Mutating a nanobody against a HicA family toxin

The target was a HicA family addiction module toxin from the Parcubacteria group: MPKLPAVKPRDFIRVVIKLGFFRHHKSQGSHIAMTHPDGRRVVVAMHAGRDIPKGTLYAMIKDLNISTSEFIDLL

The starting nanobody was: QVQLVESGGGLVQAGGSLRLSCAASGFISRIVTMGWYRQAPGKEREFVAAIIVAISRTYYADSVKGRFTISRDNAKNTVYLQMNSLKPEDTAVYYCAVQALESEDSIFAIIYWGQGTQVTVSS

This is the structural model for those sequences.
Amino acid sequence: MPKLPAVKPRDFIRVVIKLGFFRHHKSQGSHIAMTHPDGRRVVVAMHAGRDIPKGTLYAMIKDLNISTSEFIDLL
Amino acid sequence: QVQLVESGGGLVQAGGSLRLSCAASGFISRIVTMGWYRQAPGKEREFVAAIIVAISRTYYADSVKGRFTISRDNAKNTVYLQMNSLKPEDTAVYYCAVQALESEDSIFAIIYWGQGTQVTVSS
């Protein structure tokens, strides 16, 4: 698998917006919930200034049902 | 203020075809998704089809796969829905939706919705 760079929550959100996810509701707090037209959902914890742990990031990308290389190309 | 305008709806017999169009009244930059949703009376709005611009990928609800085709005109930022083999259960108001980034570096997107166009499929 290609090596993932450090990714912050806001960078992850920009990628999933490019994939067609959108915010389901106006959210409060540190978590942003997003939904894709095909029914996929993702929740991103917004911890300012912190990279997403690599294990968590791999799991989040897998849940998007895209390859690691696809994700990197959208950064 | 940008508005999406749907056209092409109407009354059609089962088995027939319609082609929906959706055009923006102005410029929308940083488009990421163009798509179609529908809402039948008494039901929640449901996904029909979408194009994800960045990856040139289309998605369809299972209920319309093989019968509906989404496409876009790159020159005009127009999205189309070709609806073939129409069934009474396809009767609904069809809404165009466009998702775009607020700015190049934004983590927020704006969703533009159209006012809807009625599609009625009689048996």

The site examined on the target took in a helix spanning R10 to L19, the loop from G20 to K26, the region around H36 to R40, and residues N65 to L74. Numbering runs sequentially along each chain, not by an antibody scheme. All structures and binding changes here were computed, and none was measured in the lab. Each mutant was built from and compared with the parent sequence, meaning the best nanobody up to that point.

1. When it came to T33S, Q99L and F108E, predicted binding stayed about where it was. Neither the starting nanobody nor this mutant, altered in CDR1 and CDR3, could be placed reliably on the target. There were no trustworthy contacts to compare, and the start remained the parent.

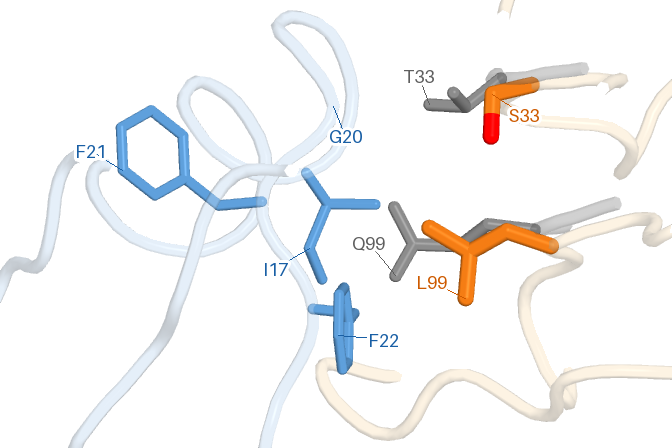
Q99L and T33S near target I17, G20, F21 and F22, with old side chains gray, new ones orange and target residues blue. Throughout, dashed lines are the polar contacts of just the one model drawn; the description keeps to bonds found in a majority of the models.

2. The T33I, I52L and E104N mutant looked, in the model, like neither a better nor a worse binder. One mutation in each CDR still left its placement uncertain, and none was kept.

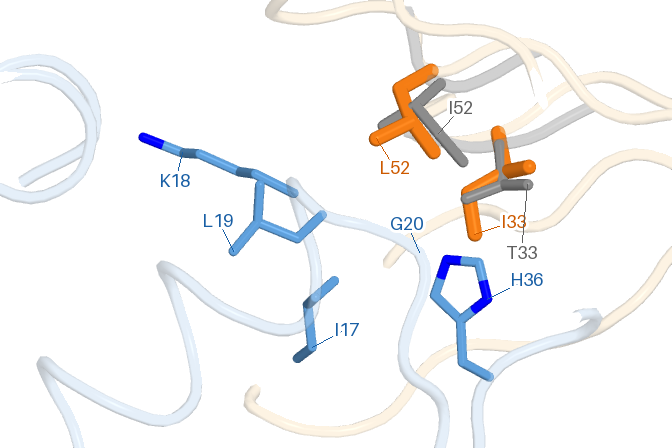
I52L and T33I near target I17 to G20 and H36.

3. According to the prediction, I52L, L101F and F108E made the nanobody far better at holding the target. A defined complex emerged. In CDR2, L52 rested against target L19. In CDR3, F101 lay against target R14, I17 and K18, and E108 formed a salt bridge with target R23. An aromatic ring suits such a patch, since arginine and lysine have long, partly nonpolar stems. Only L101F was untried before, but it could have depended on its companions. All three entered the parent sequence.

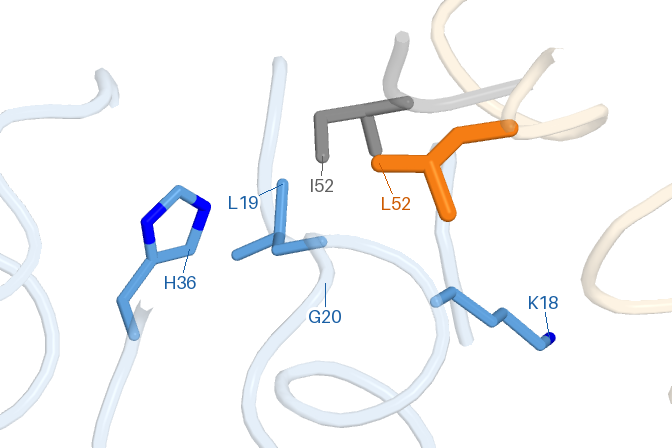
I52L beside target K18, L19, G20 and H36.

4. Binding-wise, the I111Y mutant was predicted to be impaired. This CDR3 isoleucine had no consistent contact with the target, and tyrosine only grazed target F22. The larger ring gained little, though the contacts did not explain the decline. I111 stayed.

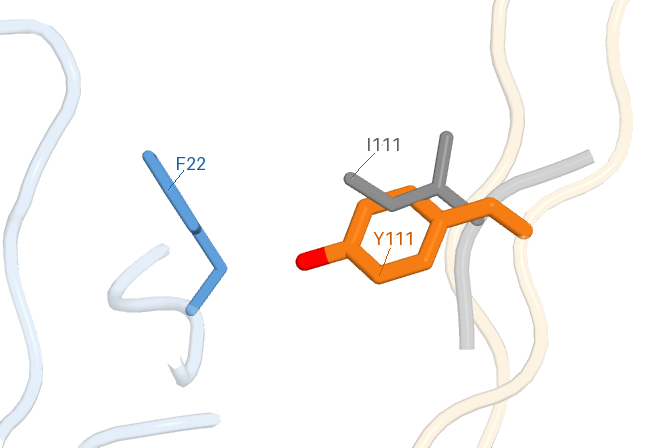
I111Y near target F22, with the old binder overlaid on the new pose.

5. Against the parent sequence, the L52I, Q99M and E108F mutant lost on predicted affinity. Residue 52 still met target L19, and M99 brushed target I17 and G20 to F22, where glutamine had made no lasting contact. F108 lay against target R23 but could not form the salt bridge. Losing that charge pair was a plausible cost, though it was not tested separately. The parent stood.

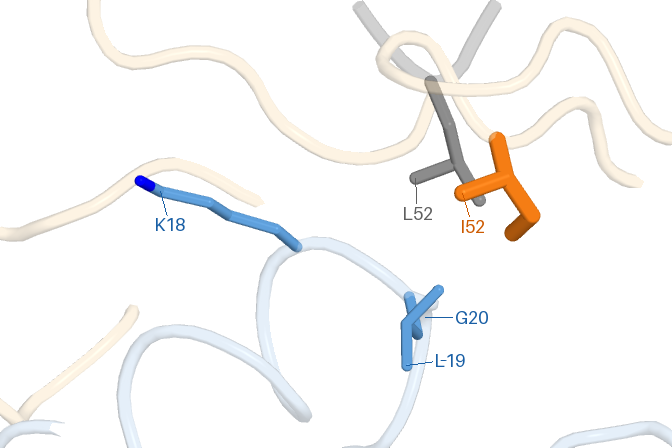
L52I beside target K18, L19 and G20.

6. I28T, L52I and E104P: a far worse binder in the prediction, and not kept. CDR1 residue 28 stayed off the interface, I52 touched target L19 and G20, and residue 104 kept its backbone hydrogen bond to target R14. However, binder R30 now pressed against target K18, bringing two positive charges together. That repulsion, or proline constraining CDR3, may have contributed.

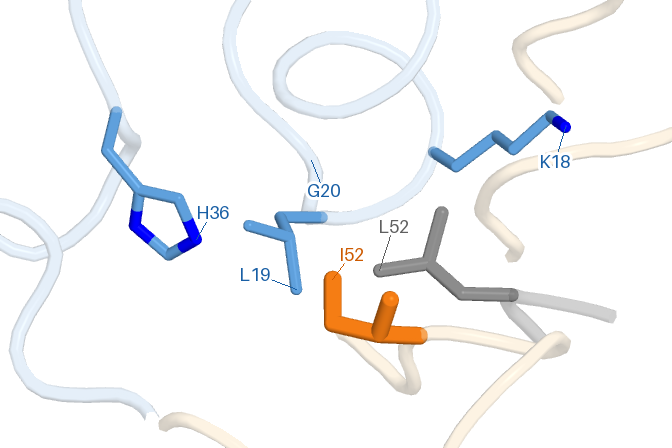
L52I near target K18, L19, G20 and H36.

7. As for I107Y, predicted binding got worse. The CDR3 isoleucine had sat against target R10 and I13, and tyrosine kept both contacts while also reaching target M46. Wider contact evidently did not mean a better fit, perhaps because this spot preferred isoleucine's compact shape. I107 was retained.

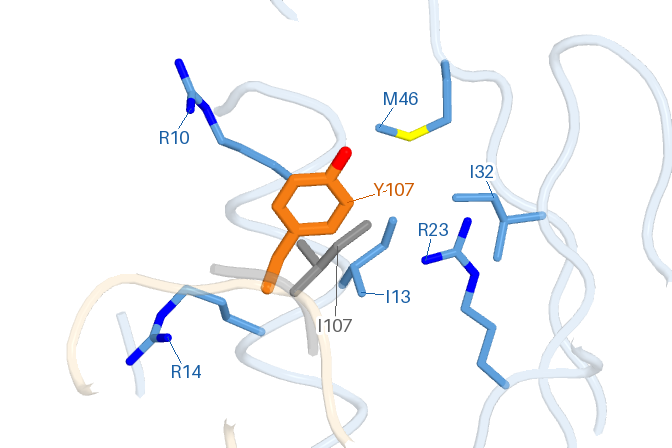
I107Y among target R10, I13, R14, R23, I32 and M46.

8. The L52K and Y59D mutant looked like a worse binder in the model and was dropped. Both mutations put charges into CDR2. Lysine met target G20 instead of the hydrophobic L19, and aspartate lost tyrosine's light touch on target H36. Binder D105 also lost its backbone hydrogen bond to target R10. Either mutation could have loosened the fit.

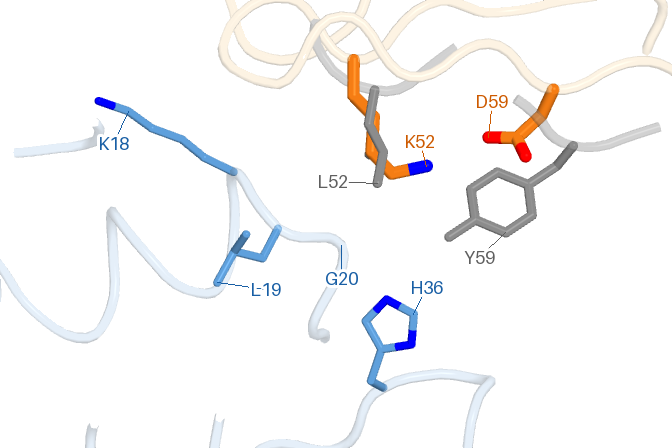
L52K and Y59D near target K18, L19, G20 and H36.

9. According to the prediction, Q99N and E104P made the nanobody far worse at holding the target. The mutant could no longer be placed reliably, and was discarded. Q99 had made no regular contact, whereas the E104 backbone had bonded to target R14. Both mutants carrying E104P fared very poorly, casting suspicion on proline without isolating it.

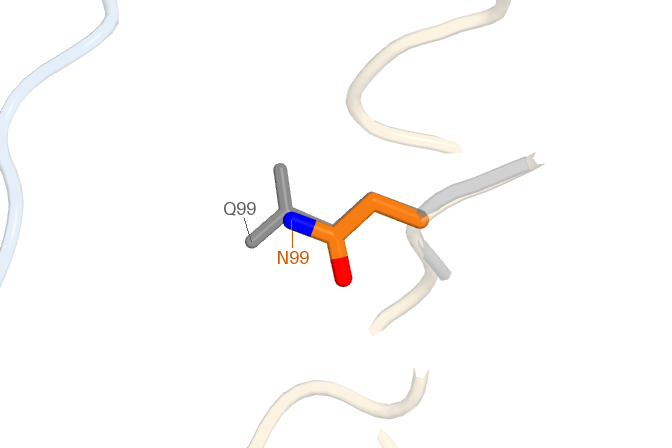
Q99N overlaid on the earlier design's pose, with no target residue close enough to draw.

10. Binding-wise, the S106D mutant was severely impaired in the prediction. The backbone of this CDR3 serine had hydrogen bonded to target R14, but aspartate only skimmed target R10 and R14. An acid near two arginines sounds attractive, yet the backbone geometry apparently mattered more than the added charge. S106 stayed.

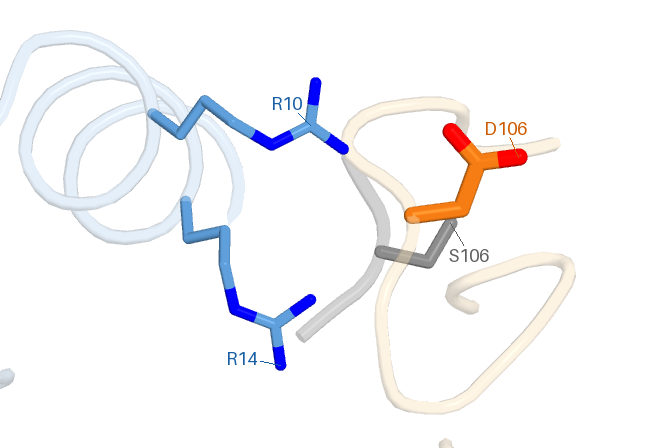
S106D beside target R10 and R14.

11. Against the parent sequence, the I107L mutant lost heavily on predicted affinity. Isoleucine's contacts with target R10 and I13 gave way to an uncertain complex. Leucine is the same size but branches farther from the backbone. Together with the tyrosine result, this suggested a need for isoleucine's particular shape, and I107 was kept.

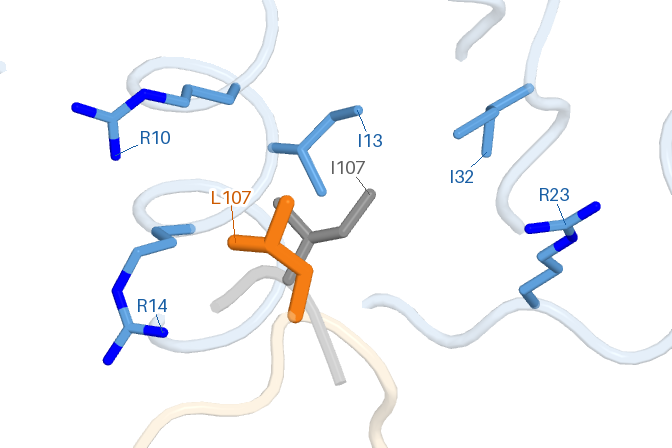
I107L among target R10, I13, R14, R23 and I32.

12. F101Y and E104Q: a far worse predicted binder, also set aside. F101 had covered target R14, I17 and K18, with the E104 backbone bonded to R14, but the mutant had no dependable placement. Adding a hydroxyl to that ring or removing an acid near the basic helix could each have hurt.

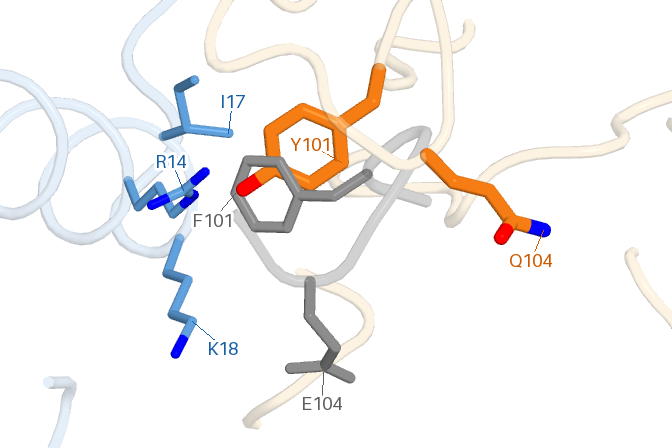
F101Y and E104Q near target R14, I17 and K18.

13. With I55T, F101N and D105E, predicted binding got much worse. In the parent, CDR2 residue I55 met target L74, F101 covered the helix, and the D105 backbone bonded to target R10. No credible complex remained. Making two hydrophobic contact residues smaller and polar was a likely cost, though blame could not be divided. The parent was unchanged.

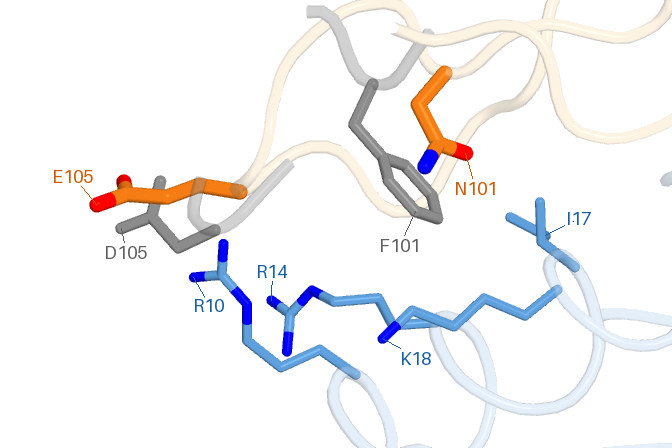
F101N and D105E near target R10, R14, I17 and K18.

14. The V32T mutant looked like a better binder in the model. Threonine kept this CDR1 valine's contacts with target I17 and K18, offering a similar shape plus a hydroxyl. Elsewhere, binder T33 settled against target G20, binder Q99 hydrogen bonded to the target I17 backbone, and binder D105 formed a salt bridge with target R10. The small polar change seemed to seat the neighboring loops better, and it joined the parent sequence.

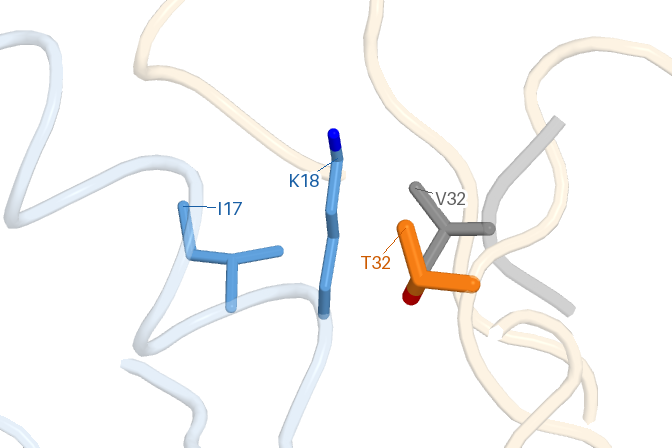
V32T beside target I17 and K18.

15. According to the prediction, T33S and Q99L made the nanobody better at holding the target. Serine touched target G20 more lightly than threonine had. Leucine traded glutamine's hydrogen bonds to the target I17 and F21 backbone for contact with target G20 and F22. Binder T32 gained a hydrogen bond to the I17 backbone, binder A109 met F22, and binder E108 paired with target K26. Both mutations were kept. They had made no evident difference in mutant 1, so their benefit probably depended on an already established interface.

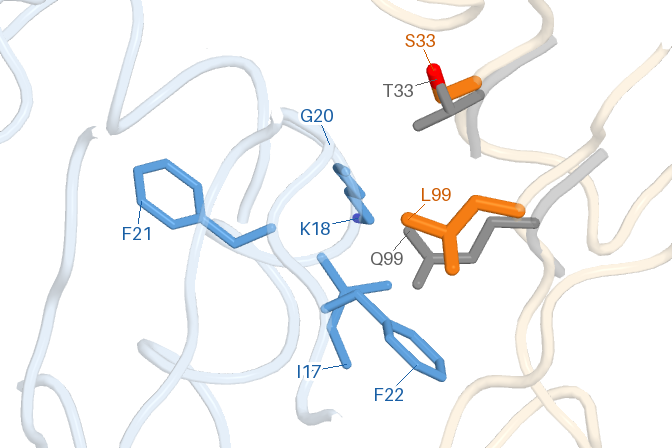
Q99L and T33S near target I17, K18, G20, F21 and F22.

16. Binding-wise, the L52V mutant was predicted to be impaired. Valine still touched target L19, and binder Y59 gained a hydrogen bond to target R40, but the nanobody's E108 and A109 lost their contacts with target K26 and F22. The change in shape may have shifted how the whole nanobody sat. L52 stayed.

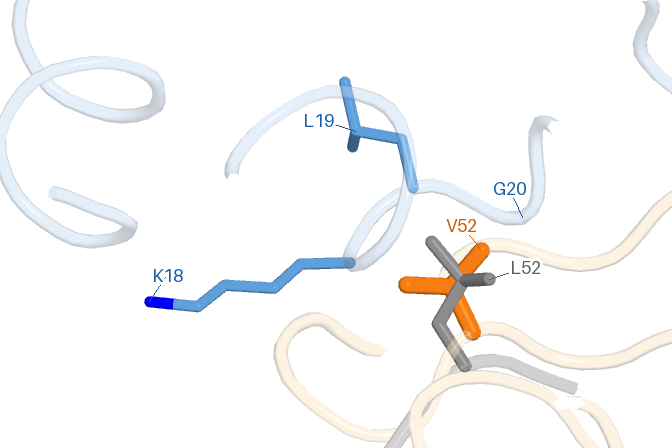
L52V beside target K18, L19 and G20.

17. Against the parent sequence, the A109T mutant lost on predicted affinity. This CDR3 alanine had touched target I17 and F22, while threonine kept only I17. Binder CDR2 gained contacts with target L19, G20 and H36, but binder T32 lost its I17 hydrogen bond and K18 contact, and framework residue F47 left target P37. A larger, polar side chain probably fitted this hydrophobic spot poorly, so A109 remained.

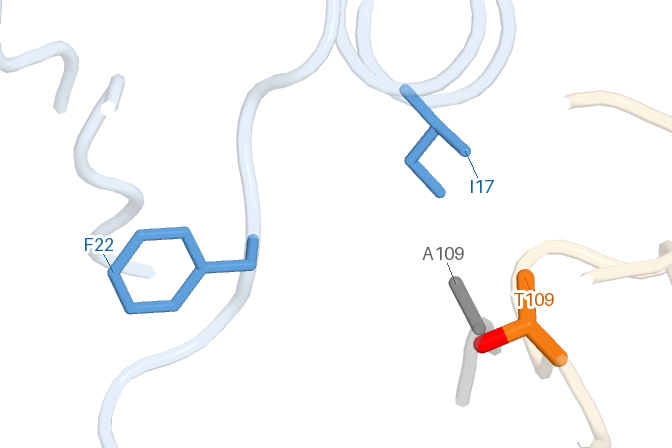
A109T beside target I17 and F22.

The best design overall was mutant 15, carrying V32T, T33S, I52L, Q99L, L101F and F108E. It had a confidently modelled interface and was predicted to bind far better than the start.

Its sequence was: QVQLVESGGGLVQAGGSLRLSCAASGFISRITSMGWYRQAPGKEREFVAAILVAISRTYYADSVKGRFTISRDNAKNTVYLQMNSLKPEDTAVYYCAVLAFESEDSIEAIIYWGQGTQVTVSS

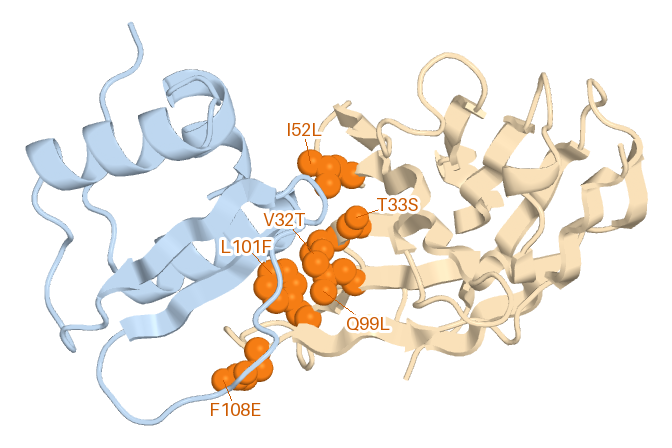
The final complex, with the target pale blue, the binder pale orange and side chains that differ from the start as orange spheres.

The predictions favored a binder that gripped the target helix and adjoining loop mainly through CDR3. That meant phenylalanine at 101 over target R14, I17 and K18, isoleucine at 107 against target R10 and I13, and backbone hydrogen bonds from binder 104 to 106 to those two arginines. Around target I17, G20 and F22, they favored hydrophobic L99, I111 and a small A109 on the binder, with T32 hydrogen bonding to the target backbone and serine beside it at 33.

Leucine was preferred at binder 52 against target L19, and an acid at 108 suited target R23 or K26. Binder I55 on target L74, Y59 on target H36 and D38, F47 on target P37, and R57 paired with target E70 and the N65 backbone completed the modelled interface, though none was tested alone.

The predictions argued against leucine or tyrosine at 107, aspartate at 106, threonine at 109, tyrosine at 111 and valine at 52. Proline at 104 and more polar residues at 101 were suspect too, but appeared only in combinations. Overall, they rewarded exact shape and preserved backbone contacts over extra bulk or charge.